Mutating a minibinder against a Gordonia tail assembly chaperone

The target was a tail assembly chaperone from Gordonia, or possibly one domain of it. Its binding site combined a largely hydrophobic helical surface with an adjoining loop that presented valine and proline side chains, and both parts carried acidic residues.

Target sequence: MAKHIITPADSPDVQVEFEIPRAGKAPLEFTVPRIDYSADFEKRLADWAGERMKVTQDGDGADVVPDPISDREAIIAQLRIAGNLKAATVKQIETLTNGELNQIYGIWTEQSKVTVGESEASDS

Starting minibinder, 86 residues long: SNRPAREFLAATNPREVQETFTRVYRESRRRARERGEETGEAGERQRALLERARELAVEHPVSAALGLDNLPEILREMAAIADELF

Predicted starting complex, target first:
Amino acid sequence: MAKHIITPADSPDVQVEFEIPRAGKAPLEFTVPRIDYSADFEKRLADWAGERMKVTQDGDGADVVPDPISDREAIIAQLRIAGNLKAATVKQIETLTNGELNQIYGIWTEQSKVTVGESEASDS
Amino acid sequence: SNRPAREFLAATNPREVQETFTRVYRESRRRARERGEETGEAGERQRALLERARELAVEHPVSAALGLDNLPEILREMAAIADELF
Repeated sequence: MAKHIITPADSPDVQVEFEIPRAGKAPLEFTVPRIDYSADFEKRLADWAGERMKVTQDGDGADVVPDPISDREAIIAQLRIAGNLKAATVKQIETLTNGELNQIYGIWTEQSKVTVGESEASDS
Repeated sequence: SNRPAREFLAATNPREVQETFTRVYRESRRRARERGEETGEAGERQRALLERARELAVEHPVSAALGLDNLPEILREMAAIADELF
């Protein structure tokens, strides 16, 4: 019986690397694994979103319902969580335009759909 | 179905769902306060329904990010909650 070789989560084959050139500065660089190789991504994203959407009370006891999560905020949270990005890196990502962020997110989600020699049982 | 229930069913993205949830939360809590229904069994039921709606509003963008095909089911449950609240 032949063994099935599984691509491990730390393999460079499942990392998506980004470089954003910046005039007169060092480029912004960071790496995010494919979504399906990010440990506990669904739970961690849900935990973050649950806390972000928590209803609180003001000084008069009235409910304070948070603002909706914008697409921009959701993209940044997904990258931060999946990549375990350092706060300094996240701050730099927060300075990017929506066009830059949308390009990053499009590449990341598209690369996350590519099959990389993995067994079909990896989607459990 | 009432207007918030229809708004949930018509939603096409997580932002619309969360905006509708915010309006539903505020209006239902305000009405309960005006009617003296914030405590007791009715108040507990209302808060449970609103907490479930909040969980679903959080689940919608996670399911979209993961490419799951349960978004219509999420919206139907939120609409059912709105029907019960109003």

All the structures and binding effects described here were computed predictions, not measurements. In the starting model, the binder's second helix lay along the target loop from Val55 to Ile69, while its third helix covered the target's helical stretch from Phe41 to Met53. Each trial was built on the best design so far, the current lead, and compared with it.

Trial 1 was R54H+F86N. Binder Arg54, on the third helix, hydrogen-bonded to the backbone of target Gly50, while Phe86, at the binder's C-terminus, had no steady contact. The pair is best thought of as a predicted downgrade to binding. The variant could not be placed confidently on the target. Histidine may have been too short to keep the hydrogen bond, but the two mutations were not separated.

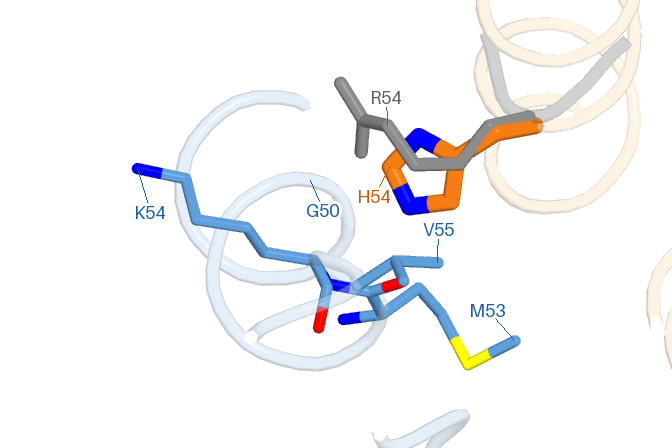
Binder R54H near target Gly50, Met53, Lys54 and Val55, with the old side chain in gray, the new one in orange and target residues in blue. Only one of the repeated predictions is pictured each time, with dashes for its possible hydrogen bonds; the text counts only contacts that most of the models share.

Trial 2, R29G, removed a second-helix arginine that formed a salt bridge with target Asp63. The variant probably bound less strongly, according to the prediction. No reliable binding geometry emerged. Glycine cannot supply the charge pair and also tends to loosen a helix, so either effect could have contributed.

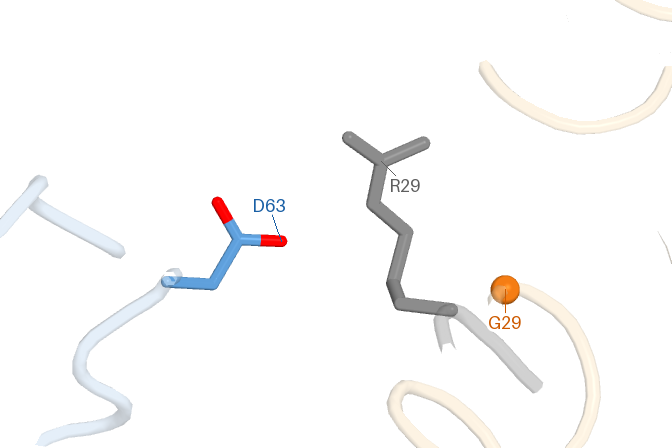
Binder R29G beside target Asp63.

Trial 3, A65K, changed a third-helix alanine that only grazed target Ile35, Leu45, Gln78 and Tyr105. The binder bearing it was predicted to engage the target less tightly than the current lead did. Its position on the target was uncertain, but a long, charged side chain was plausibly hard to accommodate in this partly hydrophobic spot.

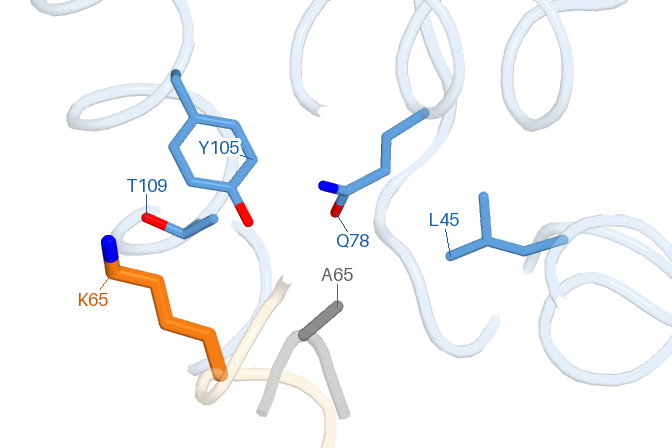
Binder A65K with target Leu45, Gln78, Tyr105 and Thr109.

Trial 4 was V58Y. Binder Val58, on the third helix, sat against target Ala49, Gly50 and Met53. The computed verdict was that binding worsened, and the model settled on no dependable pose. Alanine and glycine let a neighboring helix come close, so I suspect there was too little room for a tyrosine ring.

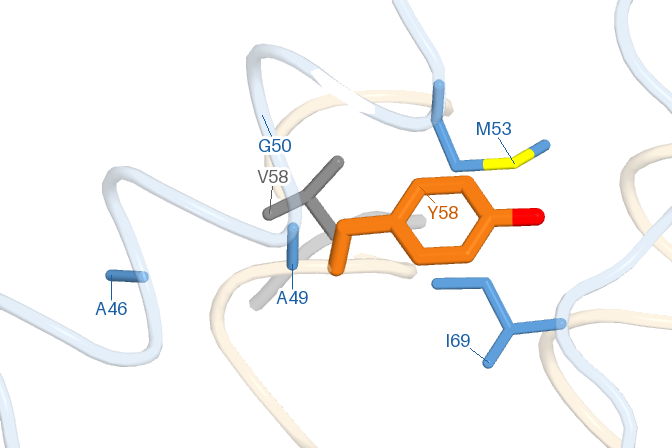
Binder V58Y with target Ala46, Ala49, Gly50, Met53 and Ile69.

Trial 5, R29N, returned to the binder arginine paired with target Asp63. As a variant of the current lead, still the starting design, it was a weaker predicted binder, again without a trustworthy pose. Asparagine and glycine both lack arginine's reach and charge, which pointed to the salt bridge, although both are also poor helix formers.

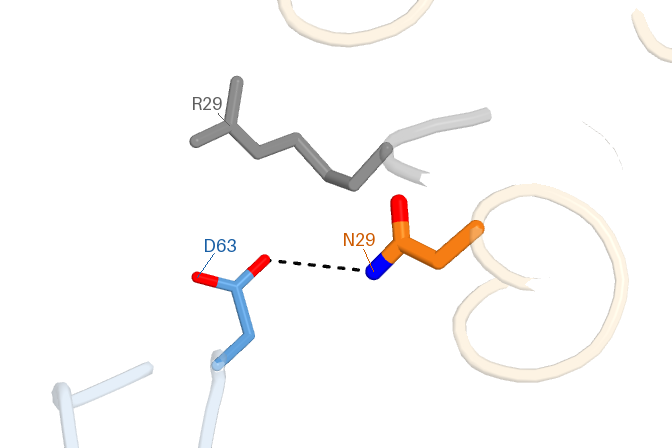
Binder R29N beside target Asp63.

Trial 6 was T22V+R31Q, both on the binder's second helix. Thr22 rested on target Val65, and Arg31 had no lasting contact with the target. This one can be thought of as a large upgrade to predicted binding, and it became the current lead. Binder Val22 still met target Val65, and Gln31 stayed out of the interface. Exchanging a hydroxyl for a methyl probably suited the hydrophobic partner, though neither mutation was tested alone.

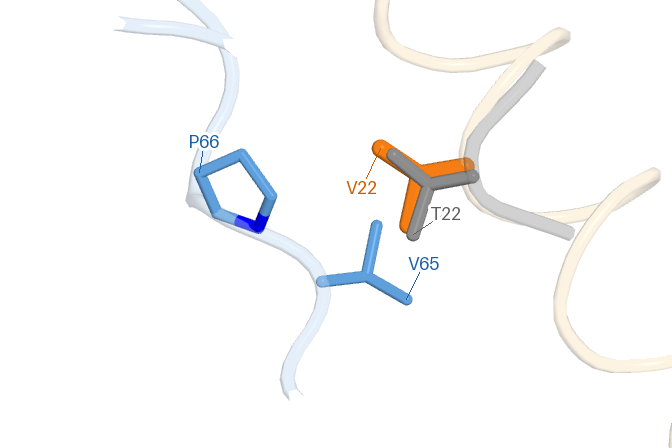
Binder T22V with target Val65 and Pro66.

Trial 7, E19R+V22L, altered two second-helix residues: Glu19, which lay against target Pro68, and Val22, against target Val65. The variant was expected to bind much less strongly. Binder Arg19 only brushed Pro68, while Leu22 spread over target Met53, Val65, Pro66 and Pro68. Target Val65 also lost its contact with binder Tyr25 and picked up binder Arg26. The packing along the loop may have shifted unfavorably, but each mutation's share was unclear.

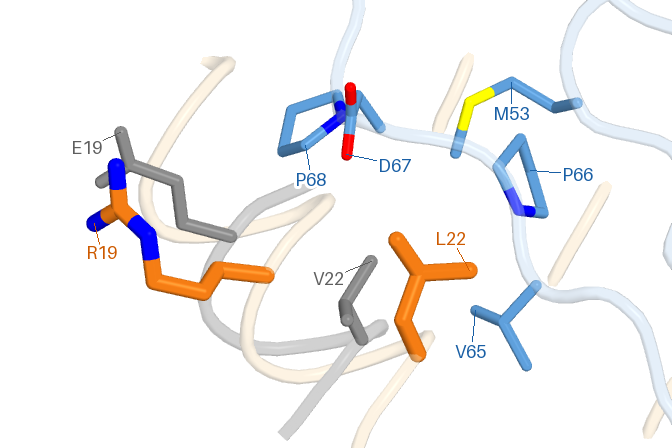
Binder E19R+V22L with target Met53, Val65, Pro66, Asp67 and Pro68.

Trial 8, T39G, changed a binder loop threonine that had no steady partner on the target. In the model, the binder bearing it engaged the target about as tightly as the current lead did, and the mutation was not kept. Glycine made no contact either, consistent with a position away from the interface.

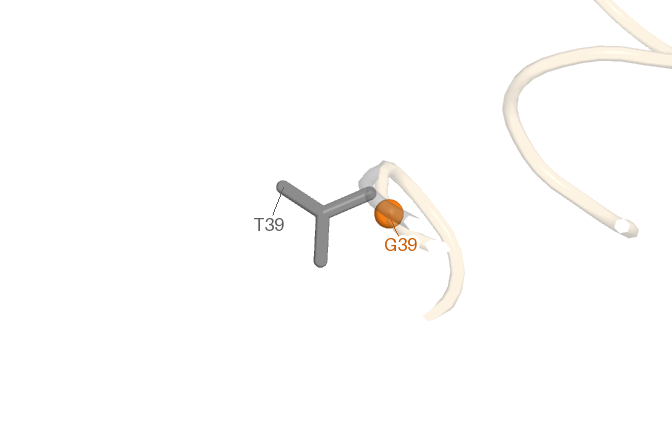
Binder T39G, with no target residue close enough to be drawn.

Trial 9 was F21M, at a second-helix phenylalanine that made only glancing contact with target Met53 in the current lead. The verdict on predicted binding was that it worsened. Methionine touched Met53 just as lightly, but binder Gln18 lost its packing against target Ile69. The ring may have helped position its neighbors, since its direct contact explained little.

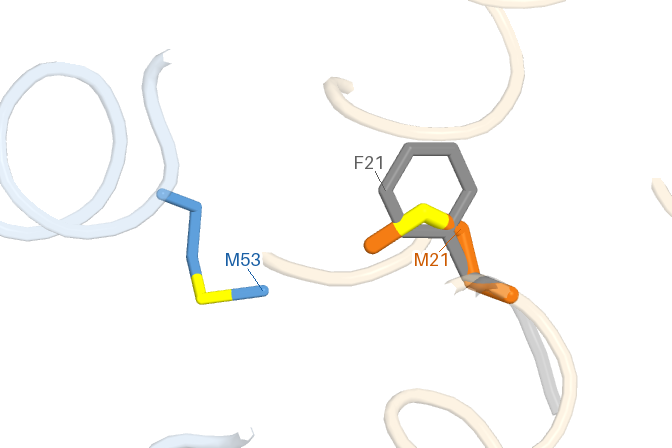
Binder F21M beside target Met53.

Trial 10 was Q18A+A65L. Binder Gln18, on the second helix, nestled among target Met53, Pro68 and Ile69 and hydrogen-bonded to the Ile69 backbone, while binder Ala65 now touched target Phe41. Relative to the current lead, this was a far weaker binder by prediction, and no convincing complex was obtained. Alanine could not make glutamine's hydrogen bond, and leucine, like lysine before it, may have crowded position 65. Either could have been responsible.

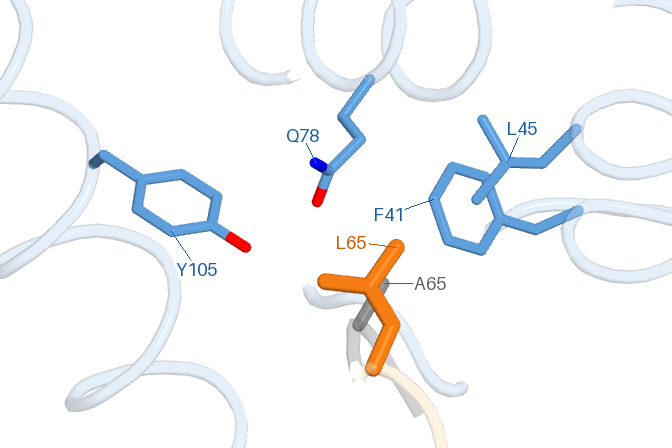
Binder A65L with target Phe41, Leu45, Gln78 and Tyr105.

Trial 11, F86L, replaced the binder's terminal phenylalanine, which had no consistent contact with the target. It amounted to an upgrade to computed binding and was carried forward. Leucine made no steady contact either, so the interface offered no explanation for the gain.

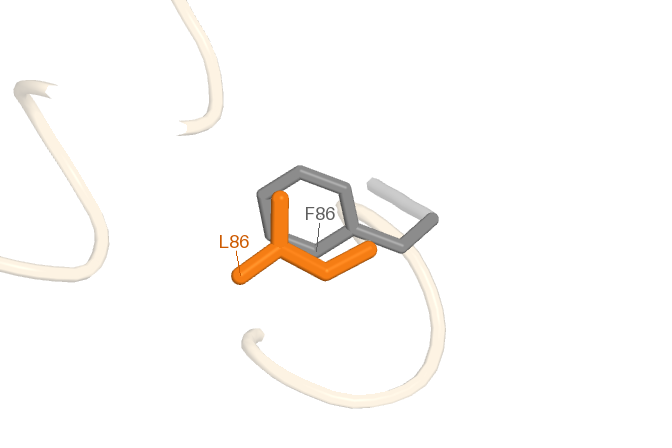
Binder F86L, with no target residue near enough to be shown.

Trial 12 was E19P+Y25L, on the second helix. Binder Glu19 touched target Pro68, and binder Tyr25 lay across target Val55, Asp63 and Val65. The modelled variant probably bound less strongly. Pro19 kept the Pro68 contact, but Leu25 reached only Val65, and binder Arg54 gained packing against target Met53. Losing the broad ring could have been costly, as could placing proline in a helix.

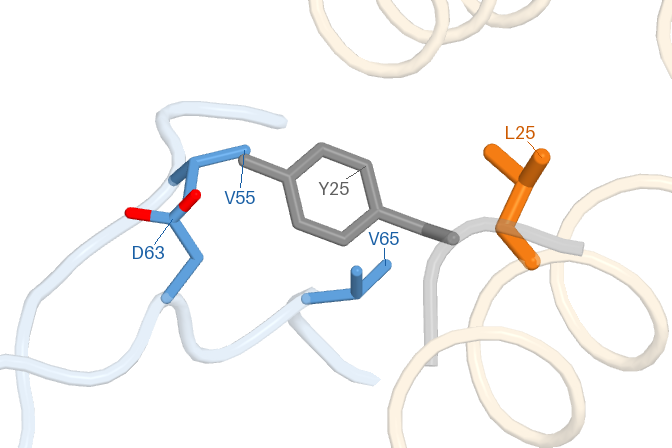
Binder Y25L with target Val55, Asp63 and Val65.

Trial 13, L68R, changed a leucine in the loop after the binder's third helix, where it had no stable target contact. The binder bearing L68R was predicted to engage the target far more tightly than the current lead did, and took its place. Arg68 formed a salt bridge with target Glu42. A long, positive side chain apparently reached an acidic partner at the edge of the site that leucine could not use.

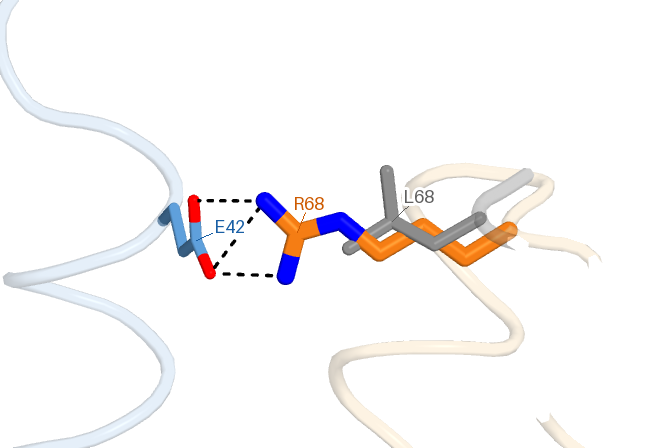
Binder L68R beside target Glu42.

Trial 14 was E19R alone, at the binder glutamate resting on target Pro68. Here the computed verdict was worsened binding. Arginine still lay against Pro68, but binder Arg26 lost a contact that it made with target Val65 in the current lead. The cause was not obvious, although the result suggested that positive charge was not automatically useful against this acidic site. Unlike binder Arg68, Arg19 found no salt bridge to the target.

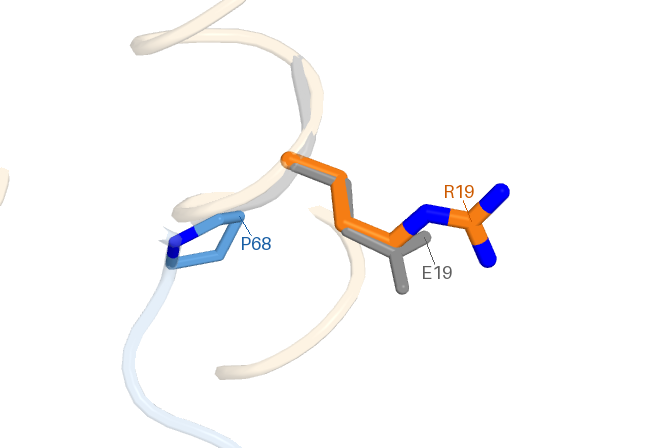
Binder E19R beside target Pro68.

Trial 15, V62I, added one carbon to a third-helix valine seated on target Leu45 and Ala46. As a variant of the current lead, it was a much weaker predicted binder. Isoleucine touched the same residues, while the contact between binder Arg26 and target Val65 disappeared. Extra bulk between closely packed helices may have nudged the whole binder, though the contacts hardly accounted for so large a loss.

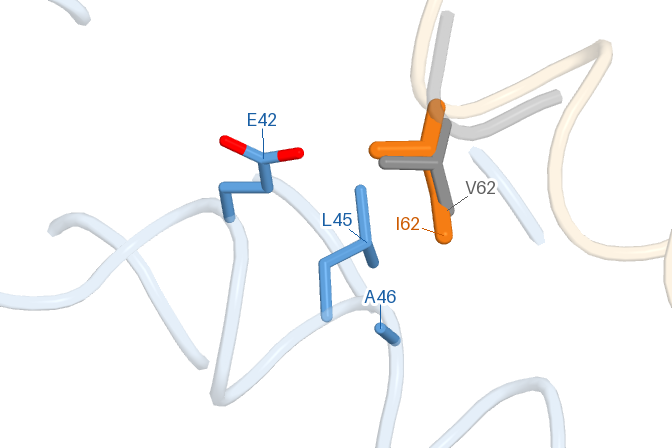
Binder V62I with target Glu42, Leu45 and Ala46.

Trial 16, P61F, replaced a third-helix proline that had no persistent contact with the target. It can be regarded as a predicted upgrade to binding, and it became the current lead. Phe61 settled among target Leu45, Trp48, Ala49, Met53, Ile69 and Ala74, and binder Tyr25 gained a hydrogen bond to target Asp63. Meanwhile, binder Phe21 lost packing against target Met53, and binder Arg26 gave up both target Val65 and a salt bridge with target Asp67. Filling a hydrophobic pocket probably outweighed those losses, and removing proline may also have steadied the helix.

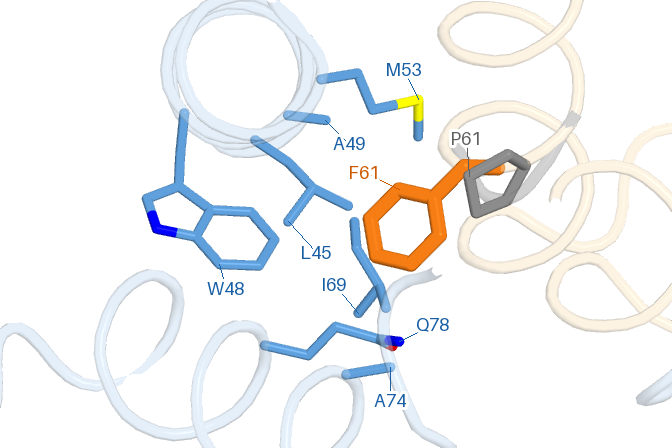
Binder P61F with target Leu45, Trp48, Ala49, Met53, Ile69, Ala74 and Gln78.

Trial 17 was R15E+V22R, on the second helix. Binder Arg15 formed a salt bridge with target Asp71, and binder Val22 contacted target Val65 and Pro68. The variant was expected to bind about as strongly as the current lead and was not adopted. Glu15 put a like charge near Asp71, whereas Arg22 kept the Val65 contact and paired with target Asp67. A loss and a gain may have cancelled. The tolerance of arginine here also argued against size alone as the explanation for the earlier Leu22 variant.

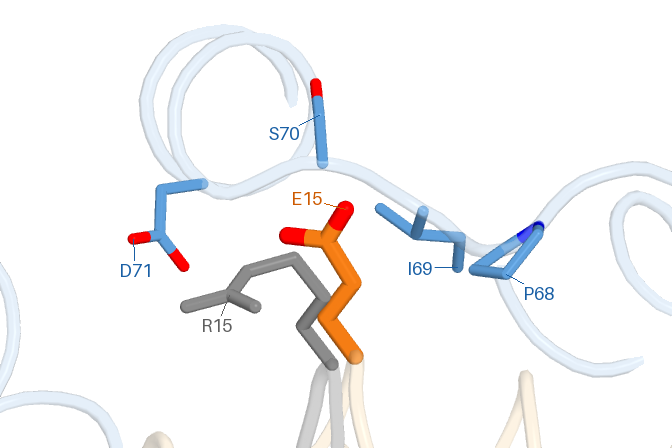
Binder R15E with target Pro68, Ile69, Ser70 and Asp71.

Trial 18, Y25F, removed the hydroxyl from the binder tyrosine that covered target Val55, Asp63 and Val65 and hydrogen-bonded to Asp63. The binder bearing it was computed to engage the target about as tightly as the current lead, which stayed in place. Phenylalanine kept the packing without the hydrogen bond, suggesting that the ring mattered more than its hydroxyl.

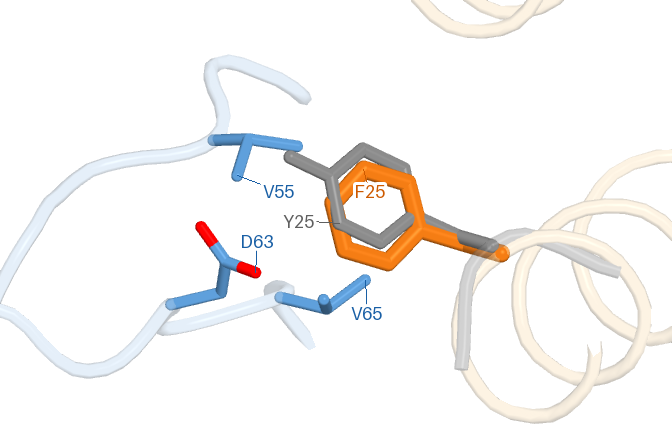
Binder Y25F with target Val55, Asp63 and Val65.

The best design overall carried T22V+R31Q+P61F+L68R+F86L. Its predicted binding was far better than that of the starting design, and its interface was modelled with confidence.

Final sequence: SNRPAREFLAATNPREVQETFVRVYRESRRQARERGEETGEAGERQRALLERARELAVEHFVSAALGRDNLPEILREMAAIADELL

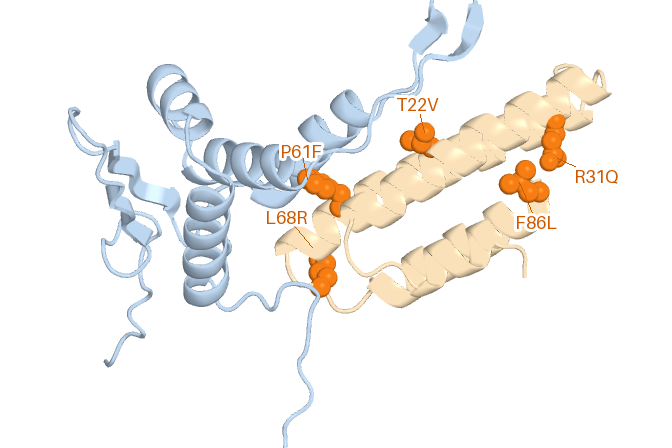
The whole final complex, with the target in pale blue, the binder in pale orange and the side chains that differ from the start as orange spheres.

Against the target's helical surface, the predictions favored hydrophobic side chains of carefully matched size. On the binder, that meant an aromatic ring at position 61 for the pocket around target Trp48, compact valines at 58 and 62, and a small alanine at 65. Binder Leu66, never varied, covered target Phe41 and Glu42. Along the target loop, they favored an aromatic ring at binder position 25, either tyrosine or phenylalanine, and retention of Glu19 and Phe21. Valine was preferred to threonine at 22, with the caveat that it arrived together with R31Q. Leucine at 86 helped for reasons the contacts did not reveal.

Around that core, the predictions favored arginines with specific acidic partners, most clearly binder Arg68 with target Glu42 and binder Arg29 with target Asp63. Binder Arg15 paired with target Asp71, and binder Gln18 and Arg54 hydrogen-bonded to the target backbone, although these three were changed only in double mutants. The changes to avoid, on this computed evidence, were extra bulk at binder positions 58, 62 and 65, short neutral residues at 29, and arginine at 19.